The target is an HTH cro/C1-type domain-containing protein from Cytophagales, a member of the helix-turn-helix family. Its sequence is: MPNHKNKDTEVTTPEAEKHILRQLSEPVSRVFIAMRKEKGYTSYESFAFDVDFPRAQYWRVETGRHNLTLRTLARLLAIHDVPVVQFLRHVIAEHEAMYPPSKMAGRPSKE

The site is a largely helical, arginine-rich surface, addressed here by a three-helix minibinder of 65 residues that starts as: MTPIEEFAAGLDVIDELDETDDEEEQRRLGRESDRRFDEAARAAGLESSSEMFKLLDEYEREQAQ

The two are predicted to dock like this:
Amino acid sequence: MPNHKNKDTEVTTPEAEKHILRQLSEPVSRVFIAMRKEKGYTSYESFAFDVDFPRAQYWRVETGRHNLTLRTLARLLAIHDVPVVQFLRHVIAEHEAMYPPSKMAGRPSKE
Amino acid sequence: MTPIEEFAAGLDVIDELDETDDEEEQRRLGRESDRRFDEAARAAGLESSSEMFKLLDEYEREQAQ
Repeated sequence: MPNHKNKDTEVTTPEAEKHILRQLSEPVSRVFIAMRKEKGYTSYESFAFDVDFPRAQYWRVETGRHNLTLRTLARLLAIHDVPVVQFLRHVIAEHEAMYPPSKMAGRPSKE
Repeated sequence: MTPIEEFAAGLDVIDELDETDDEEEQRRLGRESDRRFDEAARAAGLESSSEMFKLLDEYEREQAQ
């Protein structure tokens, strides 16, 4: 009987929030992975150690387990020495790779 | 405490760190979080928090199949 009250009205806002959060966090994680690898670090641990960033916090950033504050994001961008606008362009590119515009036409139906 | 309780405490420290805007406090909380996750790993019989995270990533990858 779990579907008796499975109406859209009951889960609409929380499910939409989860979907948007994933769309925000996953591309950001991919950008940080790419920037670390571009600097020649094969592991996130060696990068975090070299820049004196907490290992667990950085592990969460790269694996999509994060809910970054703007302050923490700014700290990471300062470490990478990347302009804010350039970072945003990278996030857009990763987002479009994960959610191609043809699949986003109209409404998102798949994660 | 148990390994799970230490891990949860480490997550709480990170949550506090993410809400803190004082640089000295951010550094203190960062060291505290690393210590908490290292302790959780040691309590679980692992050599380091890095090893623990690697195992968690492998577990989650297997669950996604």

All structures and outcomes here are computed, so each statement about binding is a prediction from a modeled interface, with no measurement behind it.

On the target, a stretch from P54 to T63 presents R55, A56, Q57, W59 and R60, with Y44 and E45 nearby. A loop from R65 to T69 leads into a helix bearing R71, T72 and R75. Initially, the binder's first helix lies along target A56, Q57 and R60, its second meets P54 and R55, and its third covers W59 and reaches R65. Every substitution is made in the binder, and each candidate is compared with the current lead, at first the starting design.

The first candidate, E19->D in the first helix, leaves predicted affinity about the same. The glutamate only grazes target T69, and the shorter aspartate has no lasting contact, so there seems little to lose. The starting design stays.

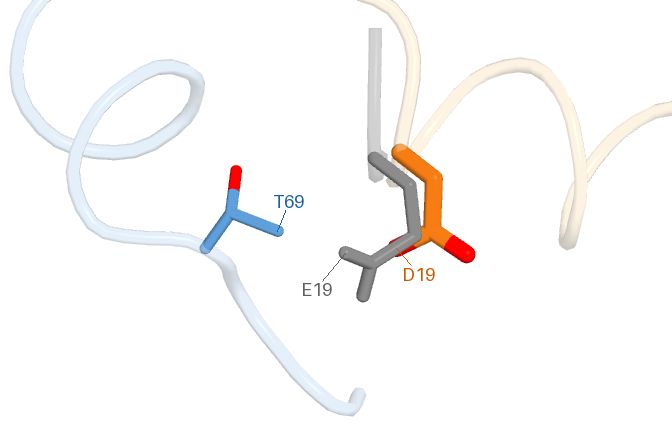
E19->D beside target T69, with the old side chain in gray, the new one in orange and the target in blue. Here and below, any dashes link polar atoms that lie close in one sampled model; the text counts only contacts that most of the models share.

D21->K with F53->I underperforms in silico. In the current lead, loop residue D21 rests against target R71, and F53 in the third helix covers target A56 and W59. The candidate cannot be placed reliably on the target. A lysine facing an arginine and the loss of an aromatic ring beside a tryptophan are both plausible causes, but they cannot be separated.

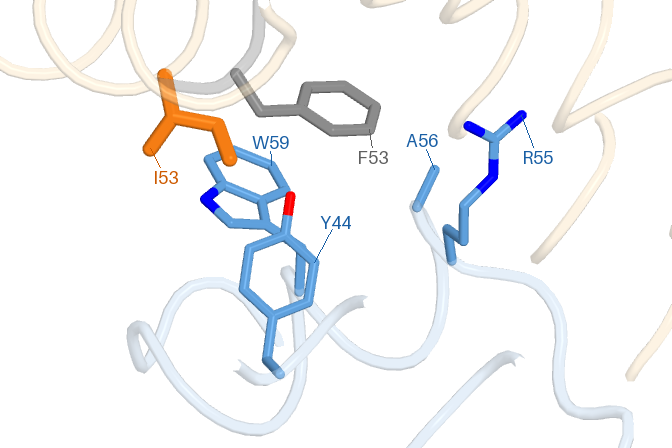
F53->I among target Y44, R55, A56 and W59.

E47->P, in the loop before the third helix, has an essentially neutral predicted effect and is not kept. Neither residue holds a contact with the target, and the loop appears to tolerate the more rigid proline.

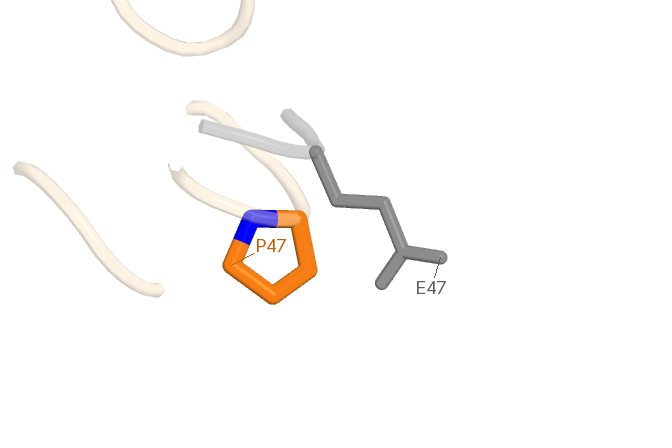
E47->P, with no target residue near enough to draw.

With D34->N in the second helix, predicted affinity is lower. The aspartate sits against target P54 and R55 and hydrogen-bonds to the R55 backbone, whereas the asparagine version finds no convincing binding mode. Since the two side chains are nearly the same size, the negative charge or its strength as a hydrogen-bond acceptor probably matters.

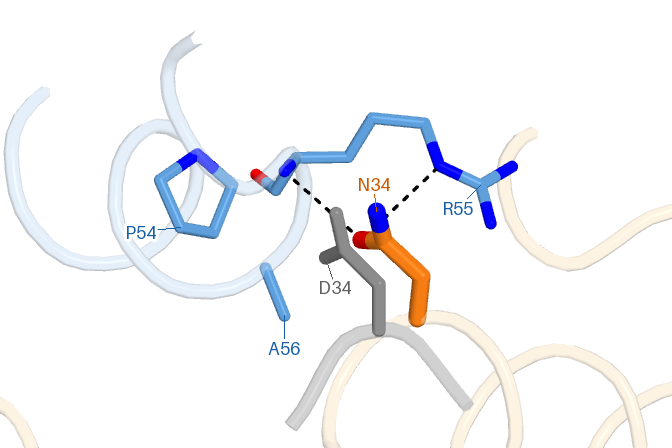
D34->N beside target P54, R55 and A56.

A candidate combining G10->L, Q26->R and F53->Y scores above the current lead. Position 10, in the first helix, has no stable target contact before or after. In the second helix, Q26 had brushed target R71, while R26 lies against target R75 despite their like charges. Y53 keeps an aromatic ring on target W59 and exchanges target A56 for Y44.

Elsewhere, binder I14 reaches target R60, L17 meets target P54 and E23 forms a salt bridge with target R75, while hydrogen bonds from binder S49, S50 and D57 disappear. Broader packing may outweigh those losses, though no one substitution can be credited. All three are carried forward.

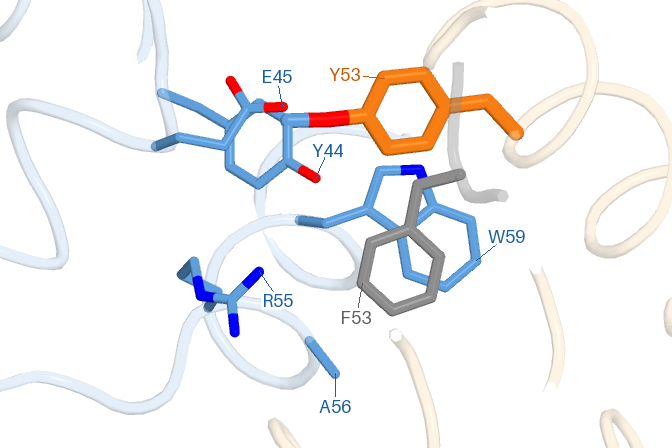
F53->Y among target Y44, E45, R55, A56 and W59.

Together, I14->V and E60->R are expected to hurt. Binder I14 lies across target A56, Q57 and R60, and binder E60, in the third helix, pairs with target R60 and R65. No trustworthy complex emerges for the candidate. Valine offers less nonpolar surface and arginine would turn attraction into repulsion, so either could contribute.

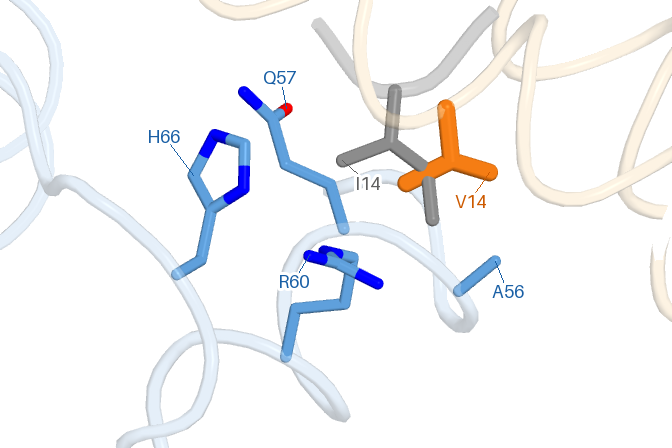
I14->V among target A56, Q57, R60 and H66.

The predicted effect of D38->N, in the second helix, is negative. A salt bridge with target R55 dwindles to a glancing contact, and packing is lost between binder L11 and target R60 and between binder D34 and target P54. A neutral amide appears to be a poor replacement for a carboxylate opposite this arginine.

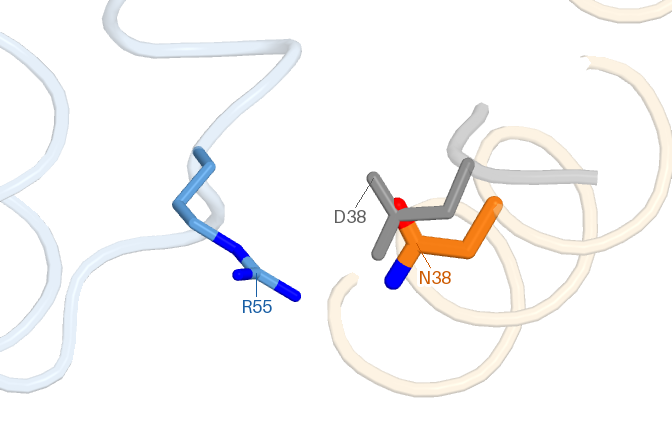
D38->N opposite target R55.

D15->T, in the first helix, scores below the current lead. The aspartate forms a salt bridge with target R60, while threonine makes no sustained contact. The missing charge pair is the simplest explanation.

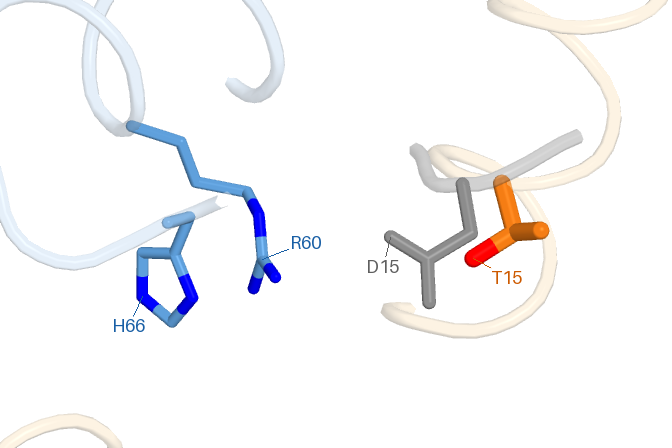
D15->T near target R60 and H66.

For F7->L with A64->S, predicted affinity is higher. Position 7, in the first helix, stays off the target. Near the binder's C-terminus, A64 has a backbone hydrogen bond to target K18, which S64 merely skims. Binder Y53 gains a hydrogen bond to target E45, and F37 settles against target R55. Meanwhile, binder D21 trades its salt bridge with target R71 for packing, and I14 and D34 lose touch with target R60 and P54, respectively. These mixed changes do not clearly explain the gain. Both substitutions are kept.

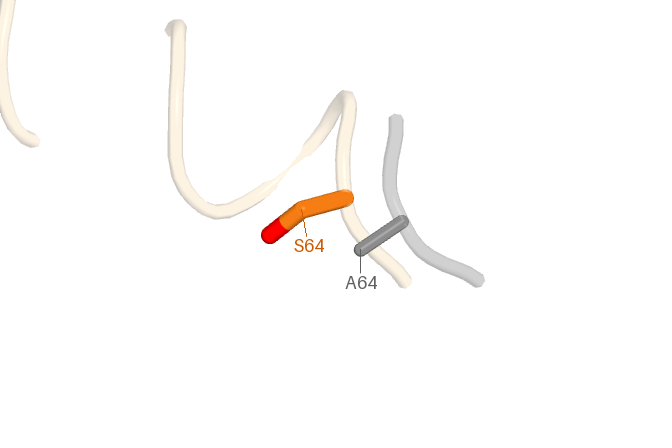
A64->S, with no target residue within drawing distance.

R42->K, in the second helix, makes no appreciable difference in silico. The charge is conserved and neither side chain engages the target. The current lead keeps its arginine.

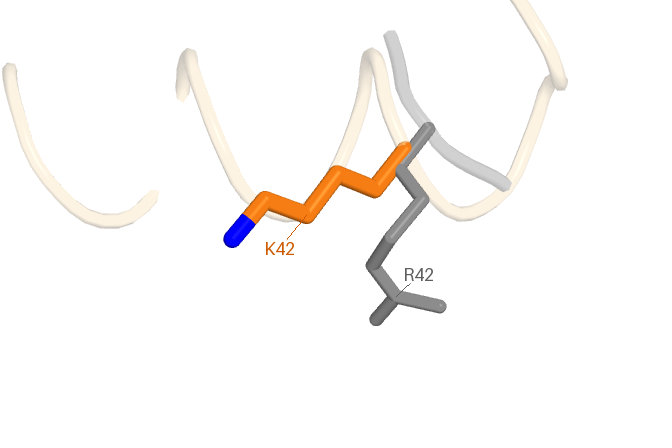
R42->K, with no target residue close enough to show.

The candidate bearing T20->S, in the loop after the first helix, outperforms in silico and becomes the current lead. Threonine grazes target R71, and serine is just as marginal against R71 and R75, but the binder shifts on the target. Binder D18 now lies against target T69 and hydrogen-bonds to its backbone, and I14 regains target R60. In exchange, target R55 loses its salt bridge with D34 and its packing with F37, and binder Y53 leaves target Y44. Removing a methyl group may act indirectly, by letting the end of the helix settle differently.

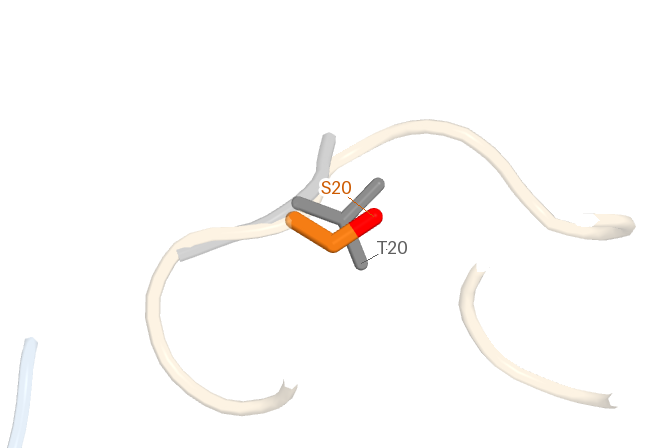
T20->S, with no target residue near enough to appear.

E60->A is expected to hurt. The salt bridge to target R65 gives way to a contact between alanine and target W59, and the binder moves. It gains contacts with target A56 and R55, but binder L11 leaves target R60 and D18 loosens its hold on target T69. As the earlier candidate with arginine here also suggests, this position seems to need an acid.

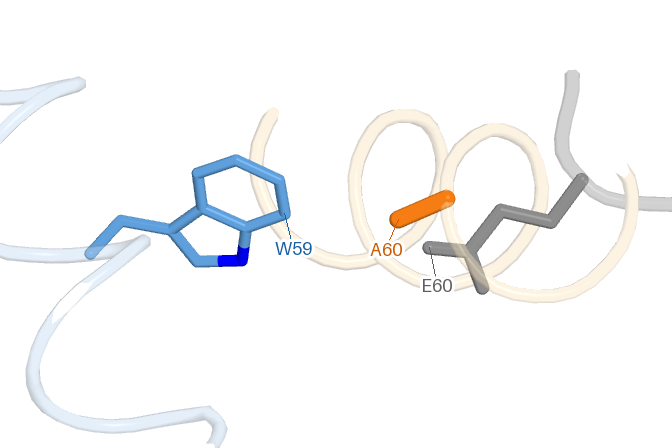
E60->A beside target W59, with the old binder laid onto the new pose.

Predicted affinity is far lower with E19->A and D21->Y. Both acids lie at the rim of the interface, E19 near target T69 and D21 near target R71 and R75. Alanine scarcely reaches R71, tyrosine rests against it, and binder Y53 gains packing with target W59. The contacts alone do not account for so large a drop. One possibility is that removing negative charge beside these arginines weakens longer-range attraction.

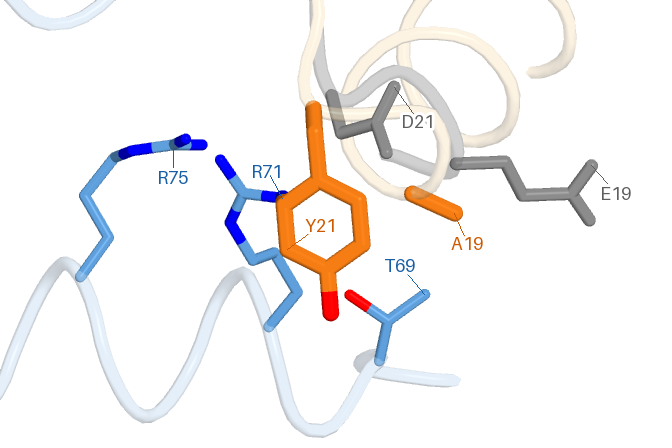
D21->Y and E19->A near target T69, R71 and R75.

D38->Y underperforms in silico by a wide margin. Tyrosine lies against target R55 and hydrogen-bonds to it, but the salt bridge is gone and the binder is repositioned. Binder F37 and Y53 gain contacts, while D18 and D34 lose their hydrogen bonds to the backbones of target T69 and R55. Both a small and a large neutral residue have now fallen short at position 38, which points to charge, with bulk perhaps adding to the cost.

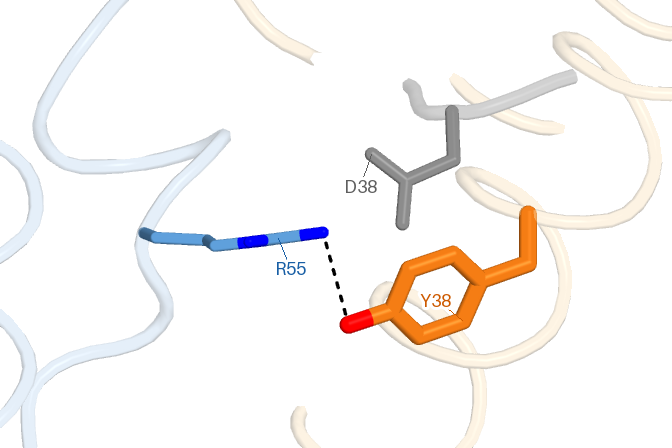
D38->Y opposite target R55.

For D18->E with R26->Q, the predicted effect is strongly negative. Binder D18, late in the first helix, hydrogen-bonds with target T69 and T72. The longer glutamate keeps those partners and also reaches target Q57, H66 and L68, while Q26 replaces a like-charge contact with a hydrogen bond to target R75. Binder D34 and Y53 gain contacts too, but F37 and M52 come away from target W59, and S49 loses its hydrogen bond to target Y44. The local gains may come at the expense of the fit around the tryptophan, although neither substitution can be blamed alone.

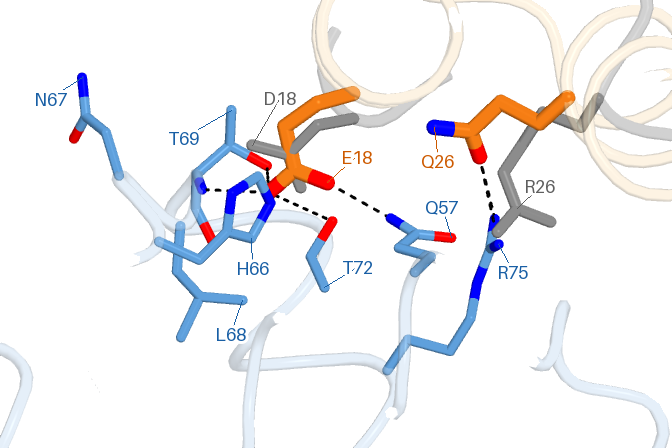
D18->E and R26->Q with target Q57, H66, L68, T69, T72 and R75.

V13->I, in the first helix, scores above the current lead and is retained. Neither residue keeps a contact with the target, and binder D18 loses its hydrogen bond to the backbone of target T69. The contacts leave the gain unexplained, though isoleucine generally suits a helix better than valine.

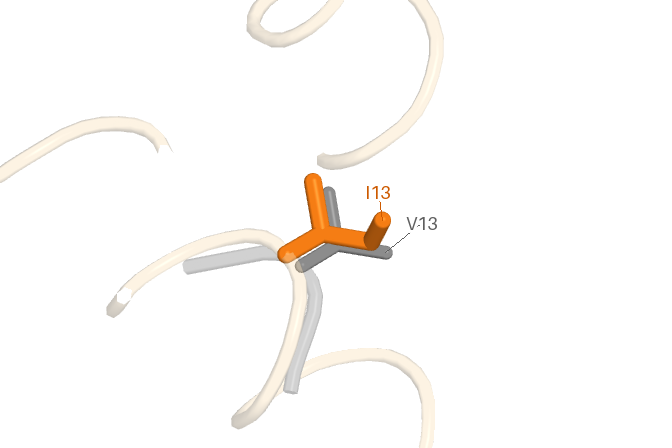
V13->I, with no target residue close enough to draw.

The best design carries F7->L, G10->L, V13->I, T20->S, Q26->R, F53->Y and A64->S. Its interface is modeled with confidence, and its predicted affinity is far higher than that of the starting design. Its sequence is: MTPIEELAALLDIIDELDESDDEEERRRLGRESDRRFDEAARAAGLESSSEMYKLLDEYEREQSQ

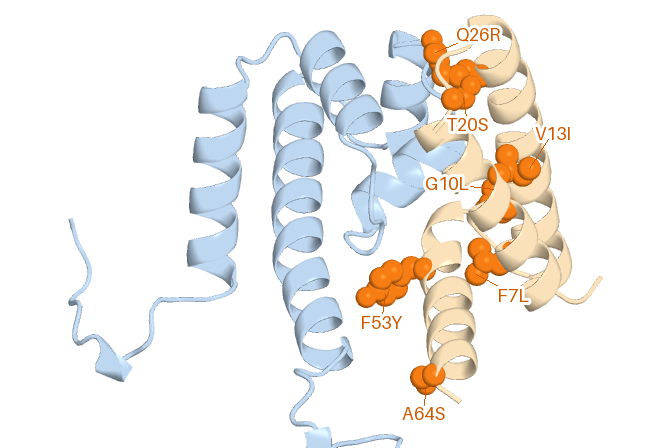
The final complex, with the target in pale blue, the binder in pale orange and the side chains that differ from the start as orange spheres.

Against this target, the predictions favor a nonpolar patch bordered by acids. Binder L11, I14 and L17 supply aliphatic side chains to the surface formed by target P54, A56, Q57 and R60, while binder F37, M52 and L56 cover target W59. Among the binder's acids, D34 and D38 engage target R55, D57 and E60 pair with target R65, and D18 hydrogen-bonds with target Q57, H66 and T72. Aspartate is also preferred to threonine at binder position 15, near target R60. The small, polar S49 bonds to target Y44 and E45.

The predictions argue against neutralizing binder positions 15, 34, 38 or 60, even where the replacement adds packing. Less directly, since these changes come in pairs, they discourage shrinking I14, lengthening D18, removing the acids at 19 and 21, or giving up the aromatic ring at 53. They favor keeping the charge pairs and making conservative changes at or beyond the rim, such as serine at 20 and isoleucine at 13.